# Mutating a nanobody against an ASCH domain

A lone arginine sits on a strand in an otherwise acidic and nonpolar site on the target, an ASCH domain-containing protein from Actinomycetes. The binder is a nanobody that meets this site with its CDR2 and CDR3 loops and part of its framework. Nothing here is measured: the structures are predicted, and each outcome is a computed assessment of the interface.

Target sequence: MWPRIGALRTLALGTPGELRATLNTLVLAGVKTATAGRLAEYAEEGEELEQVGERLVLVDDNDALAGVVEITGVEVVRFGDVPWEFARAEGEGDRSIEEWRAGHSAYWARLGTPVDDDTPIVCLRLRLVSGGEGGVASGDLGT

Starting nanobody: DVQLVESGGGLVQPGGSLRLSCAASESISSTVVMAWYRQGPGEQRELVAVIFGDGRTSYADSVKGRFTISRDNAKNMVYLLMSNLRPEDTAVYYCNRIQKGPWGQGTQVTVSS

Structure prediction before any mutation:
């Protein structure tokens, strides 16, 4: 079961460390507006899919609030059917859908949860609602 | 809103077959992804099989080639045909609307030699 902060589920992107910090920075900058996960993980964690309009707390490695996002889309698609438009919205620098698939396939293989083209993937769309205290960018919003 | 009732479980010998049924209280939209899950004693719930709105399917590696998920939208039914059953398949089986809906009570499958 994923942690809660108040009434809200937390969103912990990637693995702890540099990857999470990078992905959080992309969300806080408005560049990353999508994220993908394995449907099987929801069963393992005892979690229902997110719903459009649901707010999540983006967290850092200390489980501290880094920001608040709102879910704007939820779809379950086969890994091989994830469209390029979604991969671009992830904002992670992939230059093609093939590059996105290779990167995500390698990521999940490294975690011991490999995927193939038939694997159901939860495709979330999201937008930043507010930045957290750790966001140096909030000081820059006044410029 | 949609209530799901699982049935068709029972006691079966290794190598046997069962067909599980999932009755939905309302029409299942063709766009809704449906799934079967299972939970053995002291185990985490496991995603077993998925059927997408276009009829394509996905299976956990542990059941590939032995289980078949299908749906009959006219009857508001989802099925899981299980063949060549093994003791490791012993679990309570649940169907679910992945996007919405509560969990049912499940149906027990026991594979015992």
């Amino acid at each position: 079961m994923w942690p809660r902060i108040g009434a809200l589920r937390t969103l912990a992107l990637g693995t702890p460390g540099e990857l999470r910090a990078t992905l959080n920075t992309l969300v806080l900058a408005g560049v990353k507006t999508a994220t993908a996960g394995r449907l099987a993980e929801y069963a393992e964690e005892g979690e229902e899919l997110e719903q459009v309009g649901e707010r999540l707390v983006l967290v850092d490695d200390n489980d501290a609030l880094a920001g608040v996002v709102e879910i704007t889309g939820v779809e379950v698609v086969r890994f091989g059917d994830v469209p390029w438009e979604f991969a671009r919205a992830e904002g992670e620098g992939d230059r093609s859908i093939e590059e996105w698939r290779a990167g995500h396939s390698a990521y999940w293989a490294r975690l011991g949860t490999p995927v193939d083209d038939d694997t159901p993937i939860v495709c979330l769309r999201l937008r930043l609602v507010s930045g957290g205290e750790g966001g140096v960018a909030s000081g820059d919003l006044g410029t | 809103d949609v209530q799901l009732v699982e049935s068709g479980g029972g006691l079966v010998q290794p190598g046997g077959s069962l067909r599980l049924s999932c009755a939905a209280s309302e029409s299942i939209s063709s766009t809704v992804v449906m799934a079967w899950y299972r939970q053995g004693p002291g185990e985490q719930r496991e995603l077993v099989a998925v059927i997408f709105g276009d009829g394509r399917t996905s299976y956990a590696d542990s059941v590939k080639g032995r289980f078949t998920i299908s749906r009959d939208n006219a009857k508001n039914m989802v099925y899981l045909l299980m063949s060549n059953l093994r003791p490791e398949d012993t679990a309570v089986y649940y169907c679910n609307r992945i996007q919405k809906g509560p969990w049912g009570q499940g149906t027990q499958v026991t594979v015992s030699s």

Numbering runs sequentially along each chain and follows no antibody scheme. All mutations are in the nanobody, and each mutant is built on and compared with the best design so far, called the template.

## CDR2 and the strand around target R78

F52Y/R56K changes two CDR2 residues. F52 lies against target V76, V77, R78 and P120, while R56 rests on the like-charged target R78 and forms a salt bridge with target D81. The mutant ranks far better and becomes the template. Y52 keeps the strand contacts but leaves P120, and K56 has the same partners as the arginine. Lysine may be easier to accommodate beside R78, but the contacts do not explain so large a gain, and neither mutation can be credited alone.

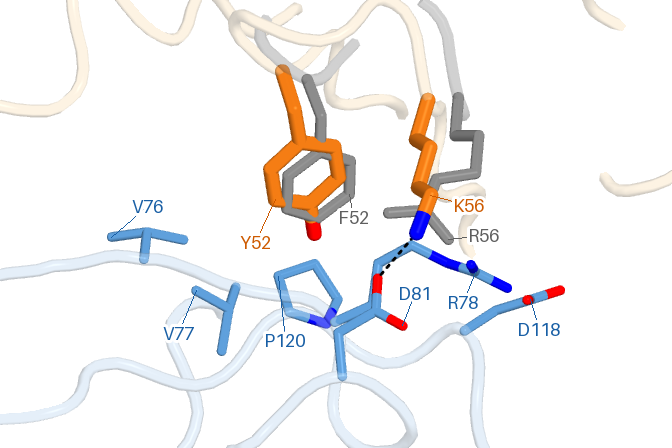
F52Y/R56K with target V76, V77, R78, D81, D118 and P120, showing old side chains in gray, new ones in orange and target residues in blue. Dashes in these pictures mark polar contacts in a single prediction; a bond that most other predictions lack is treated as absent in the text.

V33I/K56S enlarges a CDR1 valine that grazes target V76 and shortens the lysine that contacts target R78 and D81. It ranks worse, so the template stays. I33 still only grazes V76. S56 loses the salt bridge and scarcely reaches R78, and binder V50 comes off target P120. The thinner CDR2 contact may account for the drop.

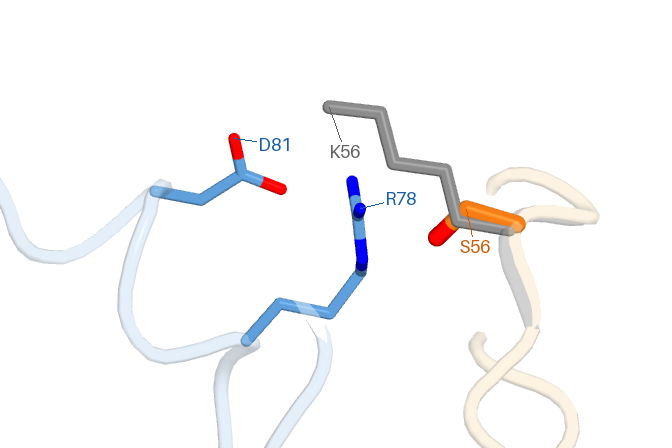
K56S beside target R78 and D81.

## CDR3 and the nonpolar patch

I98V/G101L trims an isoleucine that touches target L39, L49 and V76, and replaces a glycine that just reaches target E48. The ranking is about the same, and the pair is not kept. V98 holds L39 and V76 but gives up L49, L101 leans on E48, and binder Q44 loses target E44. Small gains and losses may cancel.

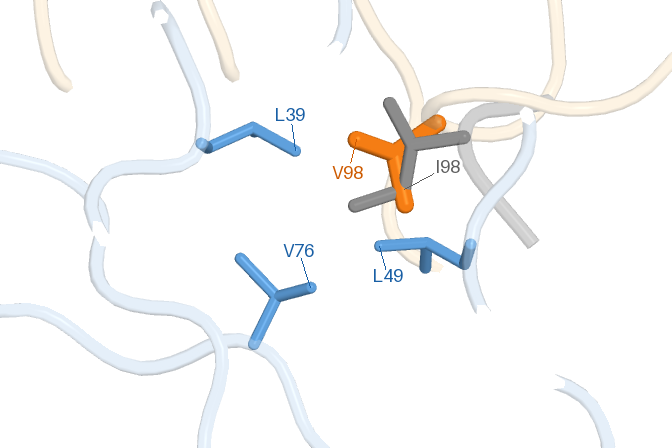
I98V among target L39, L49 and V76.

V33I/I98V combines two mutations already seen, at the valine that skims target V76 and the isoleucine on target L39, L49 and V76. Together they rank better, and both enter the template. I33 now sits against V76, while V98 touches only L39. CDR2 shifts too: Y52 leaves target V76 and V77 for P120 and a hydrogen bond to the D118 backbone, binder S58 meets D118, and binder V50 leaves P120. Since neither mutation gives a gain in its earlier pairing, added bulk at 33 and reduced bulk at 98 may complement each other.

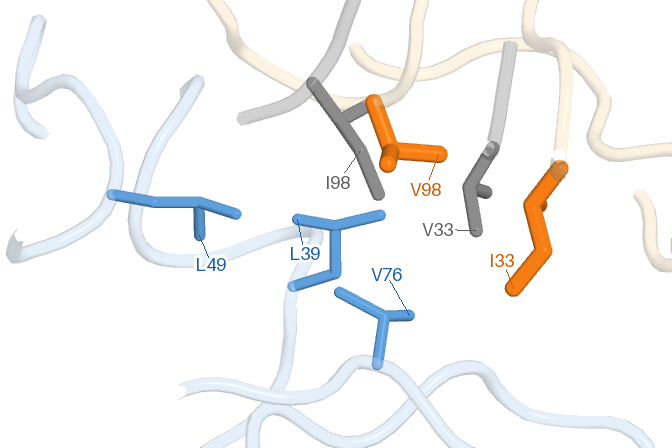
V33I/I98V with target L39, L49 and V76.

In V98I/Q99S, the valine on target L39 reverts and its neighbor is shortened. In this template Q99 lies against target Y42, A43, E48 and L49, hydrogen bonds to the E47 backbone, and pairs backbone to backbone with L49. The mutant ranks far worse and is dropped. It cannot be placed reliably on the target, so its contacts are unknown. Serine is probably too short to replace glutamine, though I98 may also contribute.

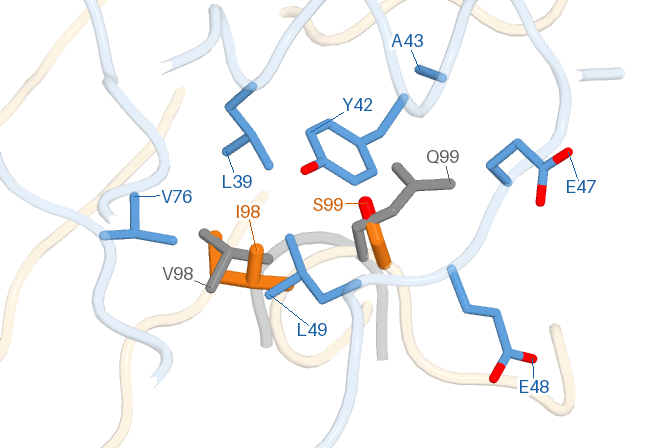
V98I/Q99S with target L39, Y42, A43, E47, E48, L49 and V76.

## The target loops around D118 and E48

K56S/S58G cuts back two CDR2 side chains, the lysine on target R78, now without its D81 salt bridge, and the serine on target D118. This ranks worse and is set aside. Both new residues make only glancing contact with those partners. Elsewhere, binder L47 and V50 settle on target P120, and binder R45 gains a backbone hydrogen bond with target E44. These additions apparently fail to offset the lost packing.

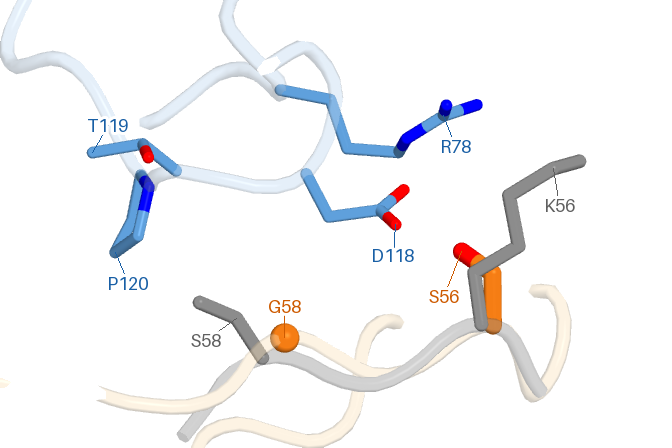
K56S/S58G near target R78, D118, T119 and P120.

K56R/G101S restores arginine where the lysine meets target R78, and replaces a glycine whose backbone now hydrogen bonds to target E48. The result ranks far worse, leaving the template unchanged. No dependable binding geometry emerges. Arginine may sit poorly against another arginine, or serine may disturb a backbone shape that glycine allows.

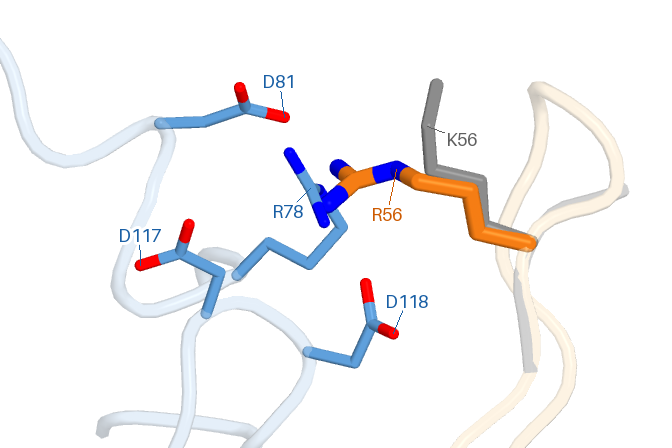
K56R laid onto the earlier design's pose, with target R78, D81, D117 and D118.

V50A/G101S makes the same change to the glycine bonded to target E48, and shrinks a CDR2 valine that brushes target P120. It too ranks far worse and is discarded. The complex is again too uncertain to read. The shared G101S is a natural suspect, but it is never tested alone, and alanine could leave a gap at the base of CDR2.

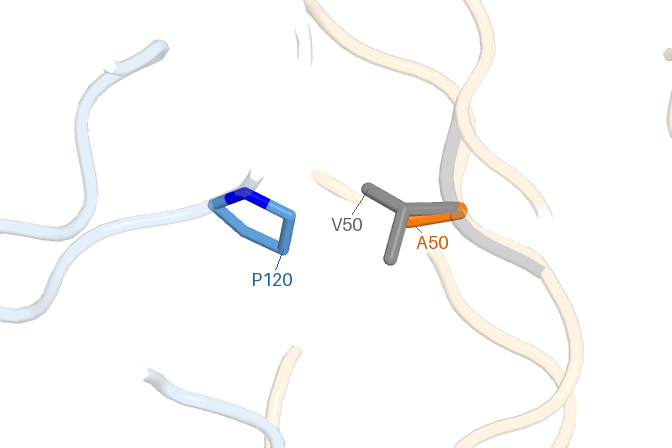
V50A laid onto the earlier design's pose, beside target P120.

Q99Y/G101K puts an aromatic ring in place of the glutamine spanning target Y42, A43 and E47 to L49, and a lysine in place of the glycine at target E48. This pair ranks far worse and is not carried forward. The prediction offers no trustworthy placement. Lysine might be expected to suit the nearby glutamates, but any such benefit seems outweighed by giving up the fit of Q99, G101 or both.

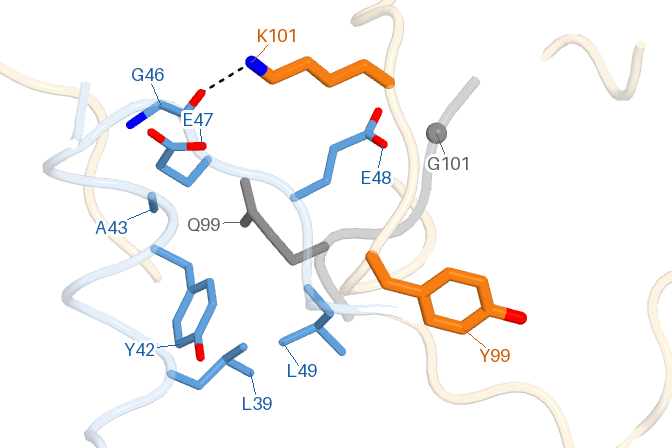
Q99Y/G101K with target L39, Y42, A43 and G46 to L49.

K100R/G101T alters two residues facing target E48, which the lysine skims and the glycine backbone hydrogen bonds to. The mutant ranks worse, and the template holds. R100 finds no lasting partner, while T101 both touches E48 and hydrogen bonds to it. Binder Q44 gains a bond to the target E44 backbone. Across the interface, Y52 slips from target D118 and P120 back to V76 and V77, and S58 leaves D118. The cost may therefore arise in CDR2, away from the mutations.

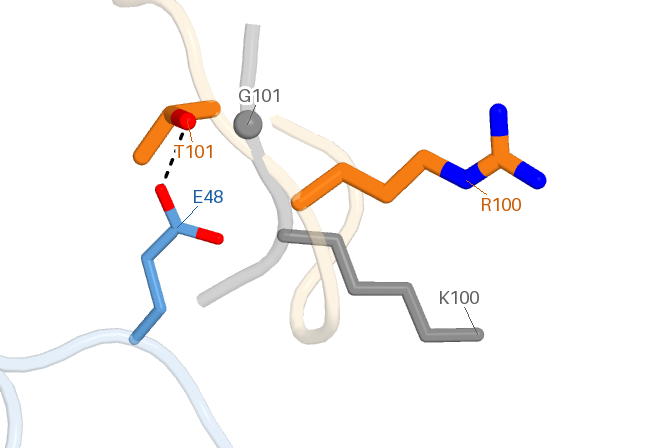
K100R/G101T beside target E48.

Y52F/K56G removes the hydroxyl from a tyrosine that touches target R78, D118 and P120 and bonds to the D118 backbone. It also strips away the lysine side chain on R78. The ranking hardly moves, so the template is retained. F52 lies on target V77, R78 and P120 without the hydrogen bond, and G56 barely reaches R78. Binder D54 now forms a salt bridge with R78, V50 regains P120, and Q44 bonds to the target E44 backbone. These contacts may compensate, and evidently Y52 and K56 can be replaced together.

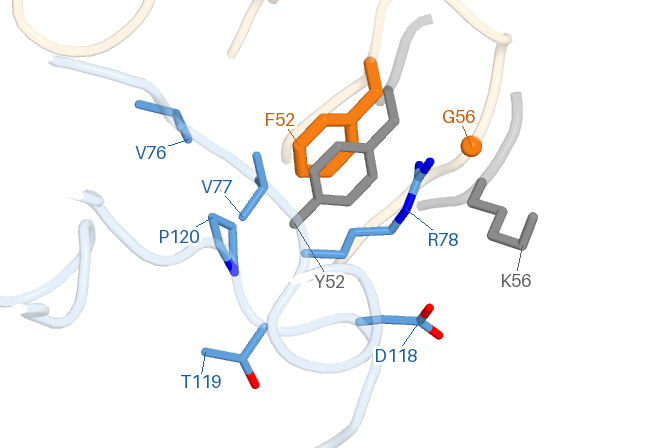
Y52F/K56G with target V76 to R78 and D118 to P120.

T57H/S58M enlarges two CDR2 residues at target D118, a threonine that grazes it and a serine that rests on it. The bulkier design ranks worse and is left behind. H57 remains marginal, while M58 reaches both D118 and target P120. The contacts do not explain the decline, although a long nonpolar chain may be a poor neighbor for aspartate.

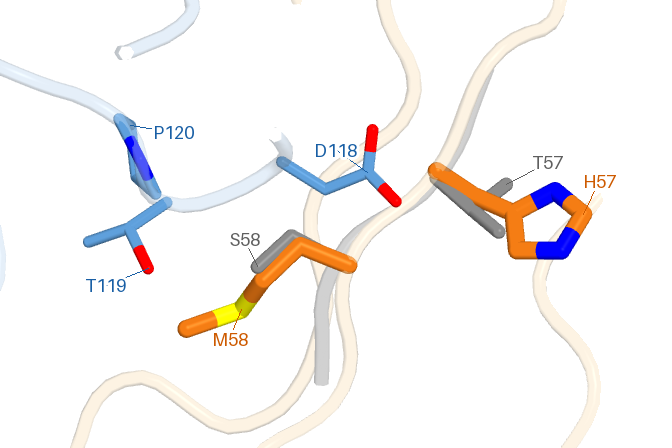
T57H/S58M against target D118, T119 and P120.

Q99F/G101T replaces the glutamine bonded to the backbone of target E47 and L49, along with the glycine bonded to target E48. It ranks worse than the template, which stays. F99 touches target L49 and V76 but loses both hydrogen bonds and the contacts with Y42, A43 and E48. T101 has no stable partner, though binder Q44 gains a bond to the target E44 backbone. Nonpolar contact appears to be an incomplete substitute for the glutamine's polar network.

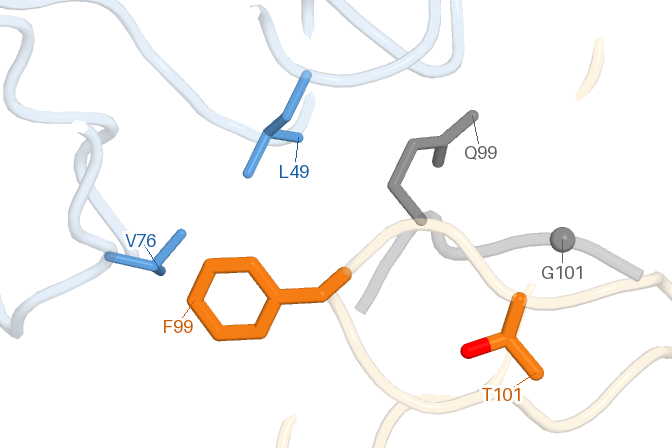
Q99F/G101T with target L49 and V76, the old binder laid onto the new pose.

## CDR1 and its neighboring loops

I33Y/Y52D changes the isoleucine on target V76 and the tyrosine on target R78, D118 and P120. The mutant ranks far worse and is rejected. Its position on the target is unresolved. Aspartate could in principle pair with R78, but it removes the ring and brings negative charge near D118. Tyrosine at 33 may also be too large for the space by V76.

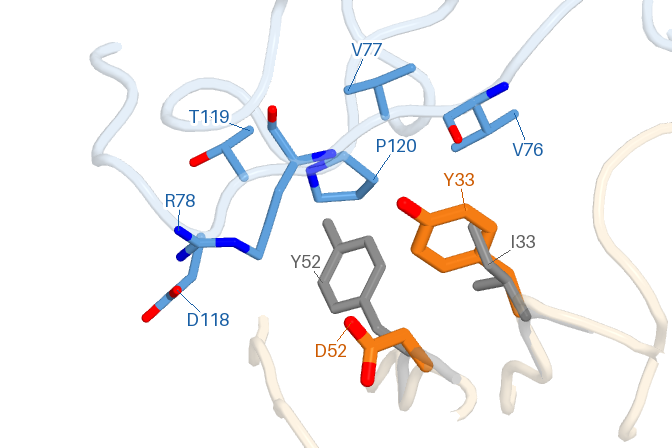
I33Y/Y52D laid onto the earlier design's pose, with target V76 to R78 and D118 to P120.

V32E/S58G places a charge at a CDR1 valine with no consistent target contact and removes the serine side chain on target D118. It ranks better and becomes the template. E32 also stays clear of the target, and G58 only brushes D118. Binder L47 and V50 close onto target P120, and binder R45 makes a backbone hydrogen bond with target E44. Glycine may let the framework sit closer, but the same contacts appear in K56S/S58G, which ranks worse. The difference presumably lies in keeping K56 or in an indirect effect of E32.

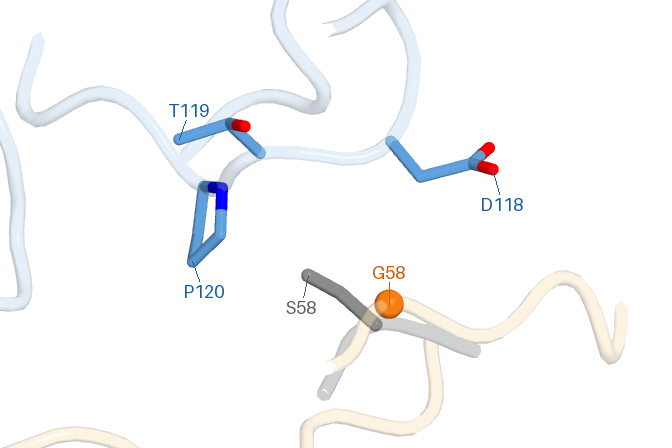
S58G beside target D118, T119 and P120.

G58K/V98I adds a long cationic chain at the glycine skimming target D118 and enlarges the valine that now touches target L39 and V76. The pair ranks far worse, and the template stands. K58 forms a salt bridge with target D116 and lies along D118 and T119, while I98 keeps the valine's partners. However, binder L47 and V50 lose target P120, and binder R45 loses target A43. Added bulk at either position may lift the framework away, at a cost the salt bridge cannot repay.

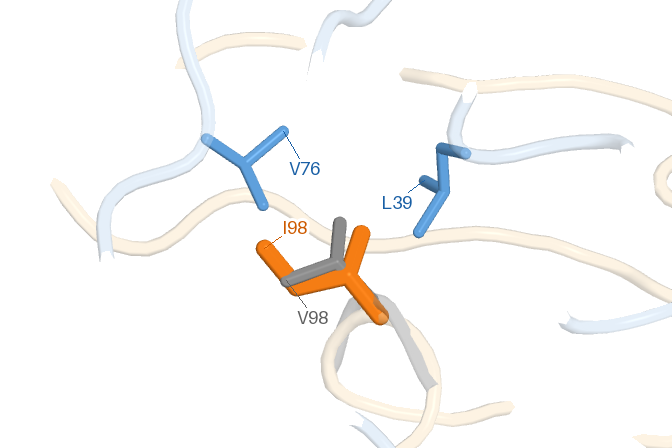
V98I with target L39 and V76.

## The whole interface

The best design carries V32E/V33I/F52Y/R56K/S58G/I98V. It ranks far better than the starting nanobody, and its interface is predicted with confidence.

Final nanobody: DVQLVESGGGLVQPGGSLRLSCAASESISSTEIMAWYRQGPGEQRELVAVIYGDGKTGYADSVKGRFTISRDNAKNMVYLLMSNLRPEDTAVYYCNRVQKGPWGQGTQVTVSS

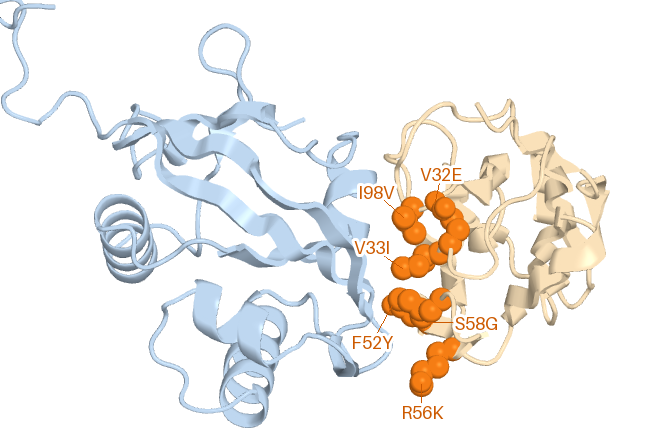
The final complex, with the target in pale blue, the binder in pale orange and the side chains that differ from the start as orange spheres.

In CDR3, the predictions favor glutamine at 99, lying against target Y42, A43 and L49 and hydrogen bonding to the loop backbone, with glycine at 101 offering its backbone to target E48. The nonpolar patch of target L39 and V76 is best served by modest branched side chains, isoleucine at 33 paired with valine at 98.

In CDR2, they favor an aromatic ring at 52 against target R78 and P120. Tyrosine with lysine at 56 does this well, and phenylalanine with glycine at 56, where binder D54 pairs with R78, ranks about equally. A small residue is preferred at 58, with glycine doing best alongside E32, and binder L47 and V50 then cover P120. The framework also carries much of the modelled interface: Y37, Q44, R45 and L47 line the target helix from L39 to E44, K64 pairs with target D116, and W103 bonds to target E48.

The predictions disfavor designs that replace Q99, put serine or threonine at 101, put serine or arginine at 56, lengthen residue 58, restore I98 alongside I33, or combine a bulky 33 with an acidic 52. Each of these cautions rests on paired mutations, so the share of any single one is uncertain. A new salt bridge or hydrogen bond does not ensure stronger predicted binding, especially when contacts elsewhere on the site are lost.